Researcher: A tyrosine on one of the target's helices stands out at this site, with a proline and a leucine nearby. The target is a gamma-butyrobetaine hydroxylase-like N-terminal domain-containing protein from Halomonas, and the binder is a nanobody.

Target sequence: MTAIANSREHLRHTIAPPDGVHLNRRTREVEIRWPDGRTDRLACLTLRAACACSSCLHAKRSGRLALYDADITVVNAKPFGVSGLQLFFSDGHSRGVFPWAYLRELGGAE

Starting nanobody: QVKLEESGGGLVQAGGSLRLSCAASGSVSRILLLGWFRQAPGKEREFVADIDKYFDSTYYADSVKGRFTIYRDNYKNTVYLQMNSLKPEDTAVYYCNAILIIGSPSYWGQGTQVTVSS

Computed backbone of the complex, before any changes:
């Protein structure tokens, strides 16, 4: 009862939204063009493994190994307010909202 | 490589308060969740509370809601657990825990003892 809305109530953007988002099914990447001219290409598998929705976070807290289809794709993407992007994955997972700052950090991955 | 250093544990009477601190260092940019688990003697380690990097969203175990508050320092990669209205059943070793965006399981601190006397 008590935790139901917490993540959504605290959602906020920390950087400006991108100029464009492109879903590349052939490469299984999400391409993000940022206002500063940088373009990031994020593997769909990386994005699926990085999902921070409440159920994915719960699984991570439980220590469970997550197994994802190597062929996973992002089949749709919708803006979530001004704060981020909701991604719809080919495995039916659609609860993931990715803040722009999070996507930017994933694209700068070490 | 993330290192977690806890502090603030100790002995306190029931009804009292303590504040735990956990300072994260190393490759901290990849931390998604920073928070606390606890383990009483003879029991399994259980989740207490955490806070996420991007939304400042907090999540608490039912047994501590309303009594414990987790918060972070914006500049220091430090998380605090304010524990109020402590009960003897809160007695445990408290471990800081960092869950990363990608990769292996979480990182753990060495633990700090909290003892609540009746």

Modeller: Every structure and effect on binding here is a computational prediction, not a measurement. Numbering is sequential along each chain, with no antibody scheme. The tyrosine is target Y102, which binder L32 and Y54 lean against. Binder F47, D50 and Y59 surround target R61, with D50 forming a salt bridge. In CDR3, binder I101 meets target L106 and binder I102 meets target A50.

Researcher: Do Y54A and F55L, together in the binder's CDR2, damage the interface?

Modeller: Yes, predicted binding suffers badly. Binder Y54 covers target P99 and Y102, while F55 grazes target S7 and H10. The mutant cannot be placed reliably. Losing the tyrosine's broad ring may matter, but the substitutions are not separated.

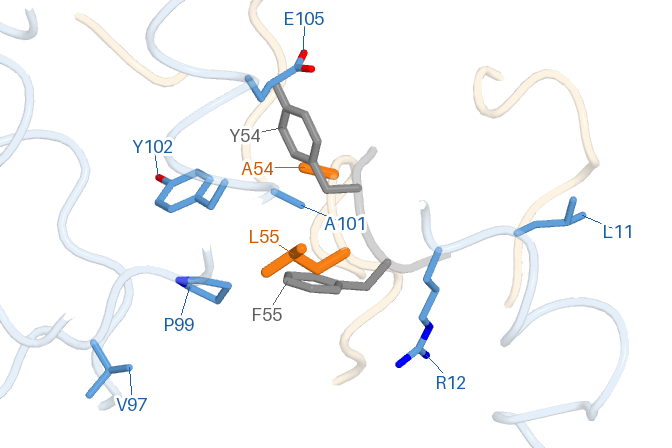
Y54A and F55L near target P99 and Y102, with old side chains gray, new ones orange and target residues blue. Each close-up shows one of several predicted models, with close polar atoms joined by dashes; the text goes by what most predictions agree on, which may be fewer bonds.

Researcher: Should L33E, in CDR1, go into the affinity-maturation round?

Modeller: No, it is predicted to undermine binding severely. The leucine lightly touches target L57 and R61, and glutamate leaves the binding mode uncertain. Despite the nearby arginine, the likely problem is the cost of burying a charge beside a leucine.

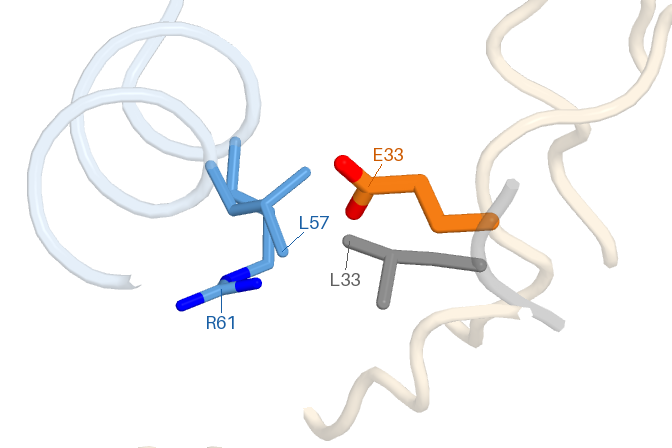
L33E beside target L57 and R61.

Researcher: Say we engineer F55E into CDR2. Gain, loss, or no real change?

Modeller: A predicted loss. The phenylalanine only skims target S7 and H10, yet the mutant has no dependable placement. Those faint contacts explain little, though an acid may suit the surroundings poorly.

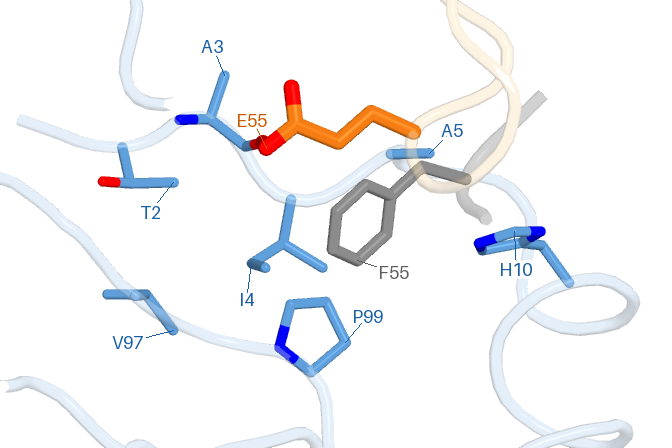
F55E near target H10, V97 and P99.

Researcher: Do S29G and L32N in CDR1 harm the interface?

Modeller: Yes, predicted binding falls sharply. Binder S29 has no consistent partner, but L32 rests on target Y102. No clear complex emerges. Asparagine may be a poor replacement against that ring, and glycine could also loosen the loop.

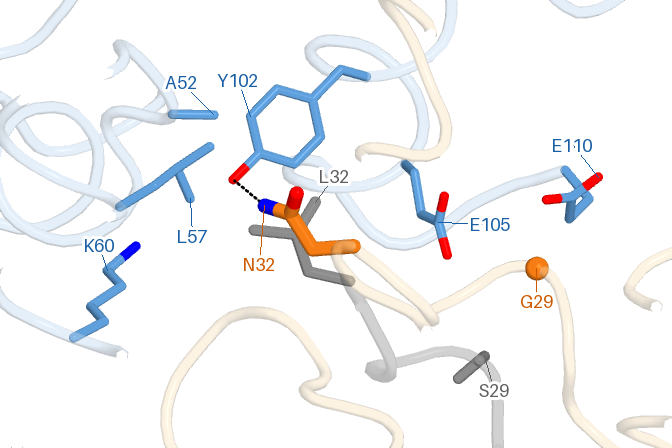
S29G and L32N with target L57, K60, Y102 and E105.

Researcher: Should we take forward R30I, S57V and I101L, spread across the three CDRs?

Modeller: No, they look likely to weaken binding. Binder R30 brushes target E105, S57 has no regular contact, and I101 sits against target L106. The mutant's position is uncertain, and no substitution can be singled out.

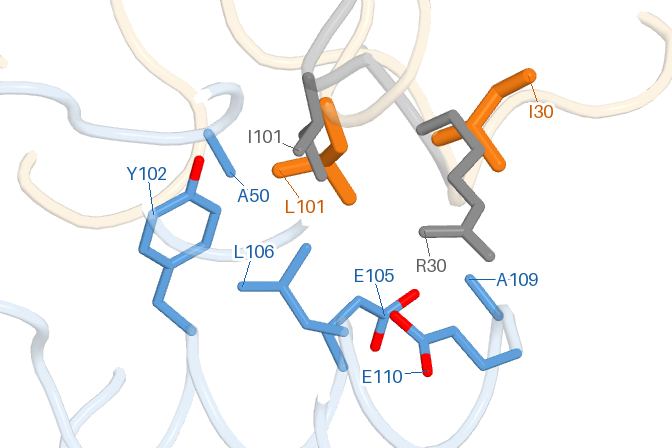
R30I and I101L near target Y102, E105 and L106.

Researcher: Say we put L100H into CDR3. Gain, loss, or no real change?

Modeller: A predicted gain, making this the current lead. The leucine has no lasting target contact, and histidine only just reaches target K60. Elsewhere, binder R30 gains a hydrogen bond to the backbone of target G108, and binder I102 reaches target A49. The benefit may be indirect, through how the loops sit.

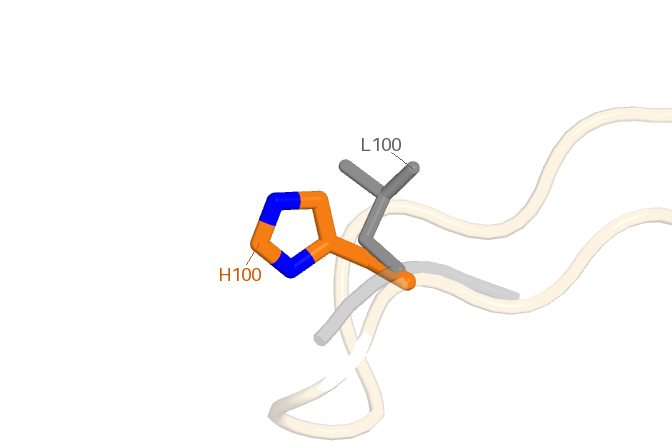
L100H, with no target residue close enough to be drawn.

Researcher: On that lead, do L33I in CDR1 and F55V and Y59D in CDR2 damage the interface?

Modeller: Yes, expected binding suffers greatly. Binder positions 33 and 55 keep their contacts with target L57 and P99, but aspartate hardly reaches target R61, where the tyrosine lay. Binder F47 also loses R61, and binder I99 loses target K60. Binder S57 gains a backbone hydrogen bond to R61, which apparently cannot make up for the lost packing.

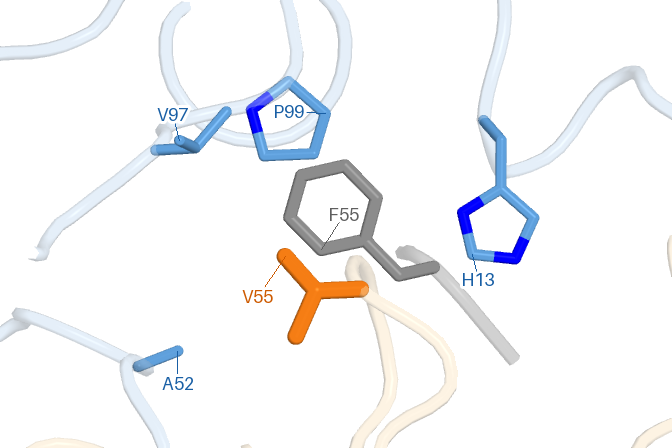
F55V near target V97 and P99.

Researcher: Is I101E in CDR3 one for affinity maturation?

Modeller: No, it is predicted to hurt binding severely. The isoleucine nestles against target Y102 and L106, and with glutamate the complex is poorly defined. A charge probably fits badly on that nonpolar patch, particularly with target E105 nearby.

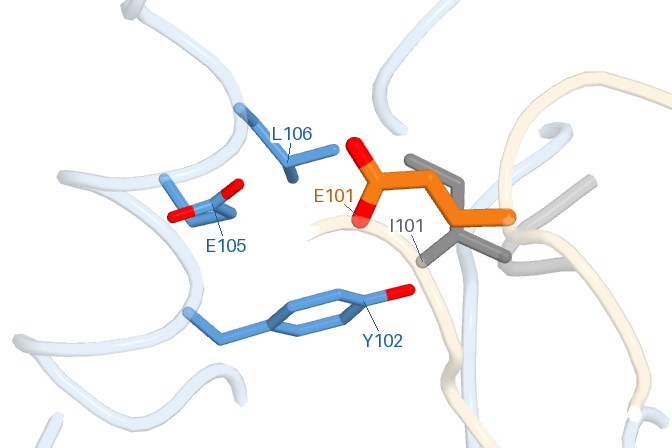
I101E laid onto the earlier design's pose, beside target Y102, E105 and L106.

Researcher: Say we combine L32A in CDR1 with Y54R in CDR2. What happens to binding?

Modeller: A large predicted loss. Binder L32 contacts target A52, L57 and K60 in the current lead, while Y54 covers target P99, A101 and Y102. The mutant finds no convincing placement. Either change could be responsible, since one shrinks a nonpolar side chain and the other adds charge.

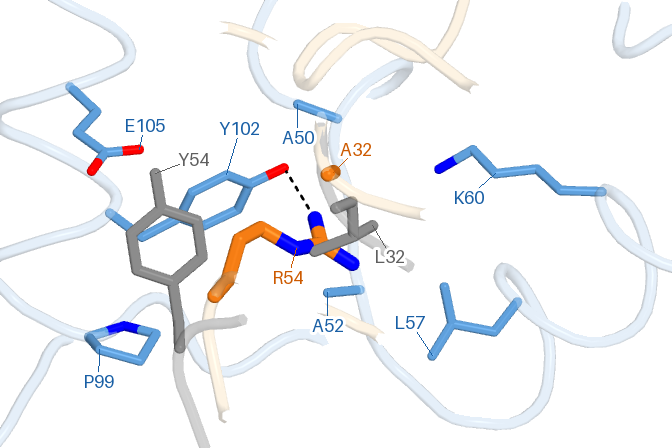
L32A and Y54R with target A52, L57, K60, P99 and Y102.

Researcher: Do R30G and L32V in CDR1, with G103L in CDR3, harm the interface?

Modeller: Yes, predicted binding drops steeply. Binder R30 hydrogen-bonds to the target backbone from E105 to E110, around the end of a helix, which glycine has no side chain to do. Valine shortens the binder's reach toward target L57, and G103L adds bulk near target K60. The placement becomes unreliable, and any of these could contribute.

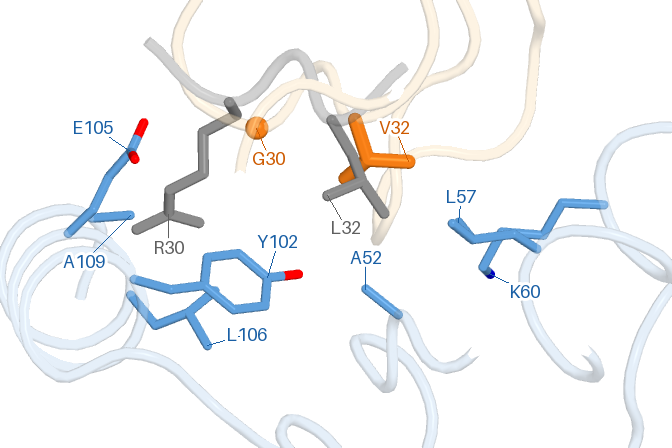
R30G and L32V near target L57, K60, E105 and L106.

Researcher: Should I101M and S106Q in CDR3 go into the maturation round?

Modeller: Yes, they are predicted to boost binding, and both join the current lead. Methionine keeps the isoleucine's contacts with target Y102 and L106 and adds E105. Glutamine hydrogen-bonds to the backbone of target K60, whereas serine has no steady partner. Binder R30 also settles against target E105 and L106, and L32 trades target A52 for Y102. Longer reach plausibly helps, though the credit is shared.

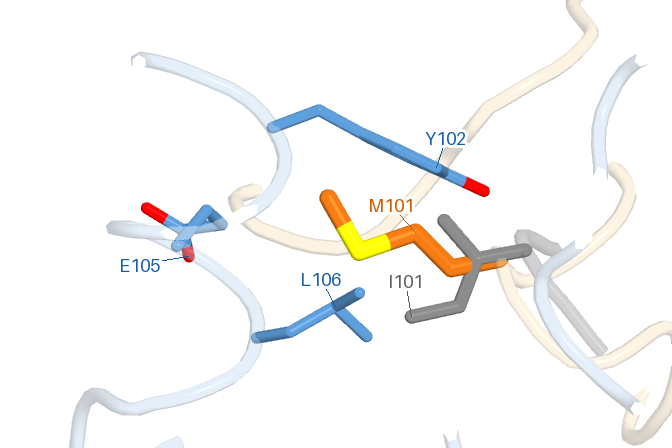
I101M against target Y102, E105 and L106.

Researcher: Say we introduce K53L in CDR2 with H100T and M101I in CDR3. Gain, loss, or no real change?

Modeller: A large predicted loss. The binder shifts, and positions 53 and 100 lose their light contacts with target H13 and K60. Isoleucine gains a backbone hydrogen bond to target Y102 but gives up E105. Binder R30 and Y54 lose target L106 and A101, respectively. Disturbing CDR3 may reseat the whole nanobody.

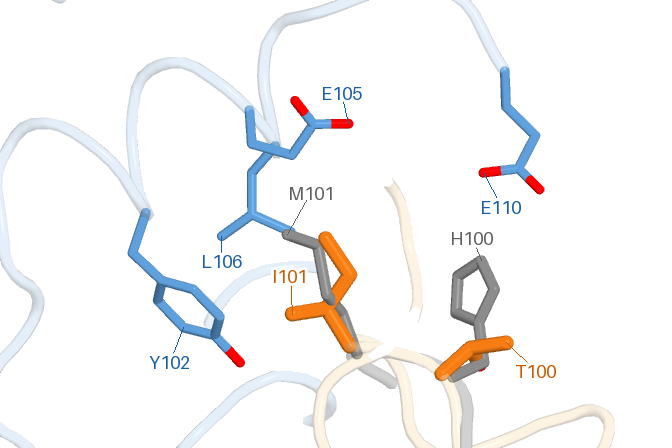
H100T and M101I near target Y102, E105 and L106.

Researcher: Do R30Y and L32P in CDR1 damage the interface?

Modeller: Yes, modelled binding suffers badly, and no reliable complex forms. Tyrosine cannot reproduce the arginine's network of bonds to the target backbone or its salt bridge with target E110. Proline replaces a leucine touching target K60 and Y102, and may distort the loop.

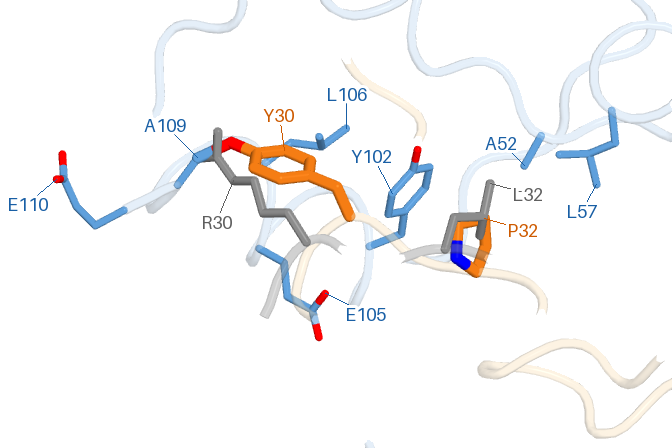
R30Y and L32P with target Y102, E105, L106 and E110.

Researcher: Should Y54R and F55Y in CDR2, with I102L in CDR3, go forward?

Modeller: They are optional, since predicted binding seems unaffected, and the current lead stays. Arginine keeps target Y102, exchanges H13 and A101 for A52 and P99, and hydrogen-bonds to the A52 backbone. Binder position 55 still meets target P99, and position 102 still meets target A49 and A50. So binder Y54 is replaceable in this setting, which casts suspicion on L32A in the earlier pairing.

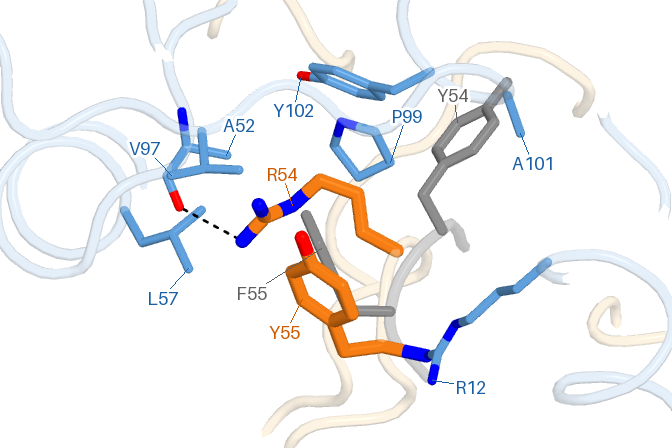
Y54R and F55Y near target A52, P99 and Y102.

Researcher: Say we try F55D in CDR2 with I99E in CDR3. How does binding respond?

Modeller: With a large predicted loss. Binder F55 lies on target P99 and binder I99 on target K60, and the mutant lacks a settled placement. Glutamate might pair with the lysine, but both changes sacrifice nonpolar surface. The result echoes F55E.

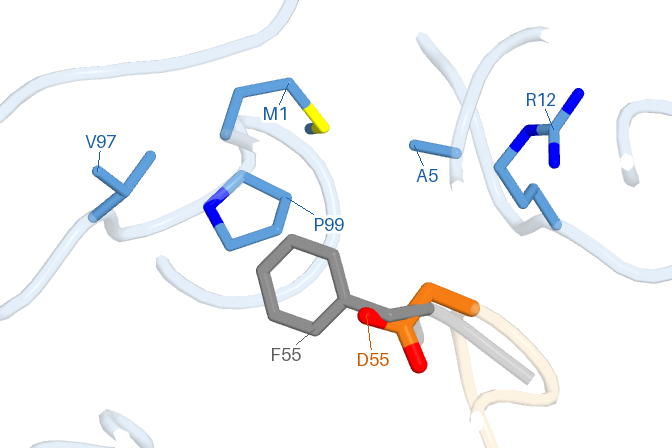
F55D laid onto the earlier design's pose, near target V97 and P99.

Researcher: Does L33Y in CDR1 harm the interface?

Modeller: Yes, predicted binding falls a long way. The leucine fits against target L57, while tyrosine leaves the docking uncertain. Alongside L33E, this suggests a snug, nonpolar spot with little room for a ring.

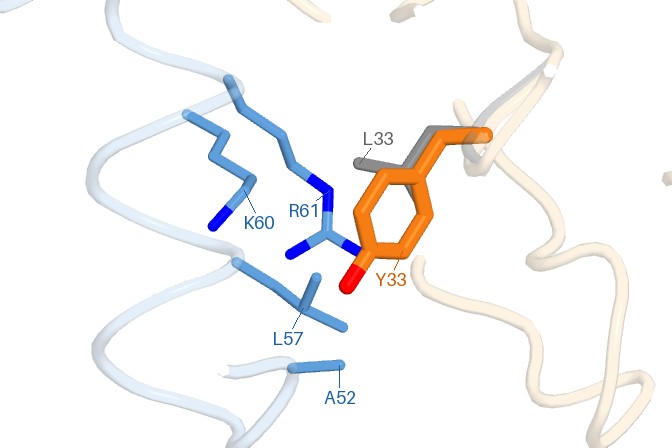
L33Y laid onto the earlier design's pose, beside target L57, K60 and R61.

Researcher: Should K53L and F55H in CDR2, with I102L in CDR3, enter the maturation round?

Modeller: Yes, they are expected to boost binding, and all three join the current lead. Histidine keeps the phenylalanine's contact with target P99, adds Y102 and hydrogen-bonds to the V97 backbone. Binder L53 only grazes target R12 and H13, and L102 retains target A49 and A50. Binder Y54 and Y75 gain target R12 and N6, respectively, although binder R72 comes near the like-charged R12. A ring that also hydrogen-bonds is an appealing explanation, but it is not isolated.

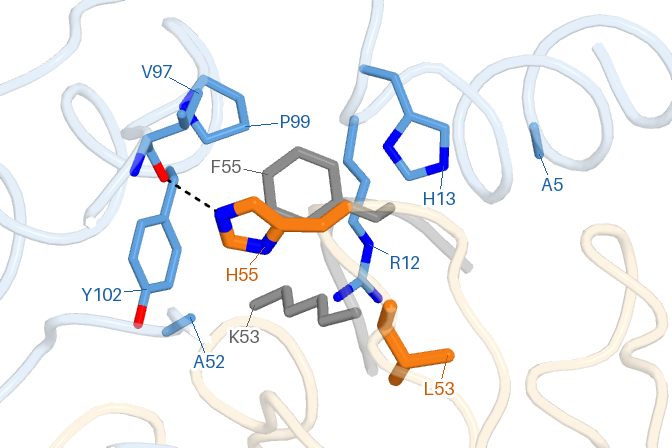
K53L and F55H with target R12, H13, V97, P99 and Y102.

Researcher: Say we build D50P, D52E and Y59F into CDR2. Gain, loss, or no real change?

Modeller: A large predicted loss. Binder D50 and Y59 both engage target R61, while binder D52 skims target A52 and L57. The mutant has no trustworthy placement. Proline removes the salt bridge and may disrupt the strand, making it a likely but unproven cause.

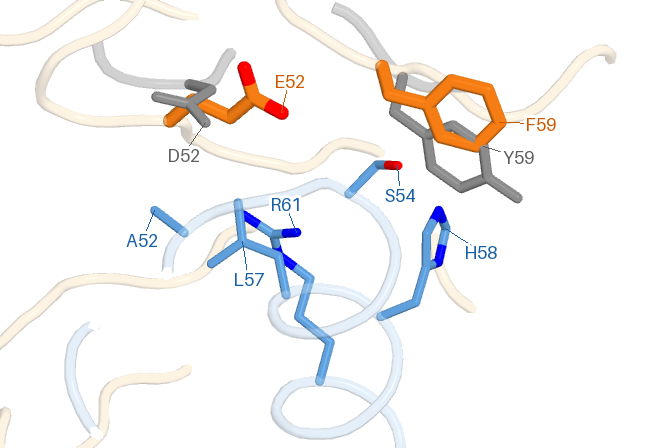
D52E and Y59F near target A52, L57 and R61.

Researcher: Do S29D in CDR1 and D50G and D56N in CDR2 damage the interface?

Modeller: Yes, predicted binding suffers greatly. Aspartate replaces the serine's hydrogen bond to target E105 with a like-charge encounter, and glycine abandons the salt bridge to target R61. Asparagine keeps the hydrogen bond to target H13. The binder shifts, with L32 losing target K60 and Y59 losing R61. Repulsion and the missing salt bridge could both contribute.

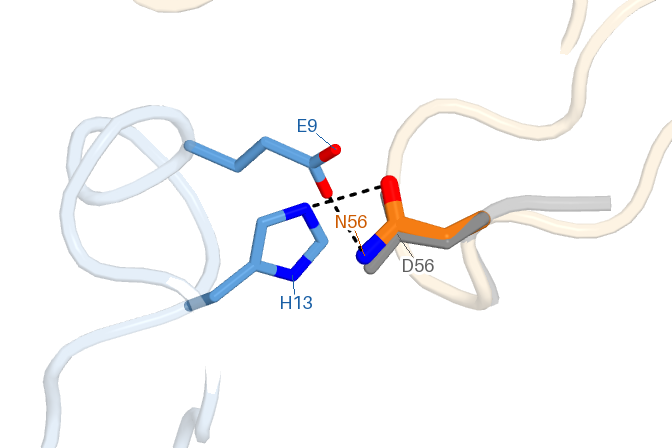
D56N near target E9 and H13.

Researcher: Which design comes out best overall?

Modeller: The one carrying K53L, F55H, L100H, I101M, I102L and S106Q. Its modelled interface is confident, and it is predicted to bind far better than the start.

Its sequence is: QVKLEESGGGLVQAGGSLRLSCAASGSVSRILLLGWFRQAPGKEREFVADIDLYHDSTYYADSVKGRFTIYRDNYKNTVYLQMNSLKPEDTAVYYCNAIHMLGSPQYWGQGTQVTVSS

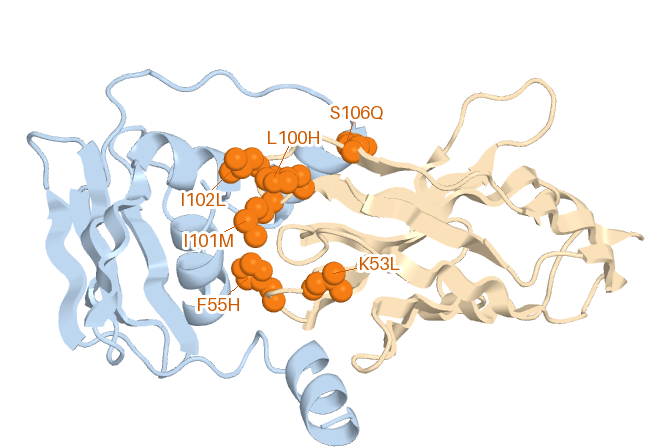
The whole final complex, with the target pale blue, the binder pale orange and side chains that differ from the start as orange spheres.

Researcher: What does this target want from a binder?

Modeller: The predictions favor covering target Y102, L106 and L57 with nonpolar side chains: leucines at binder 32 and 33 and methionine at 101. Isoleucine or leucine at binder 102 suits target A49 and A50. Binder 55 does best with a ring against target P99, histidine in the best design, while 54 can take tyrosine or, in one combination, arginine. Histidine at binder 100 seems to help indirectly.

Around that core, they favor binder R30 at the helix end near target E105, D50 paired with target R61 between F47 and Y59, and Q106 bonding to the target K60 backbone. They argue against acids at binder 33, 55 and 101 and a bulky ring at 33. With less certainty, because these changes come only in combinations, they also disfavor shrinking L32, replacing R30 or D50, and placing an acid at binder 29 beside target E105.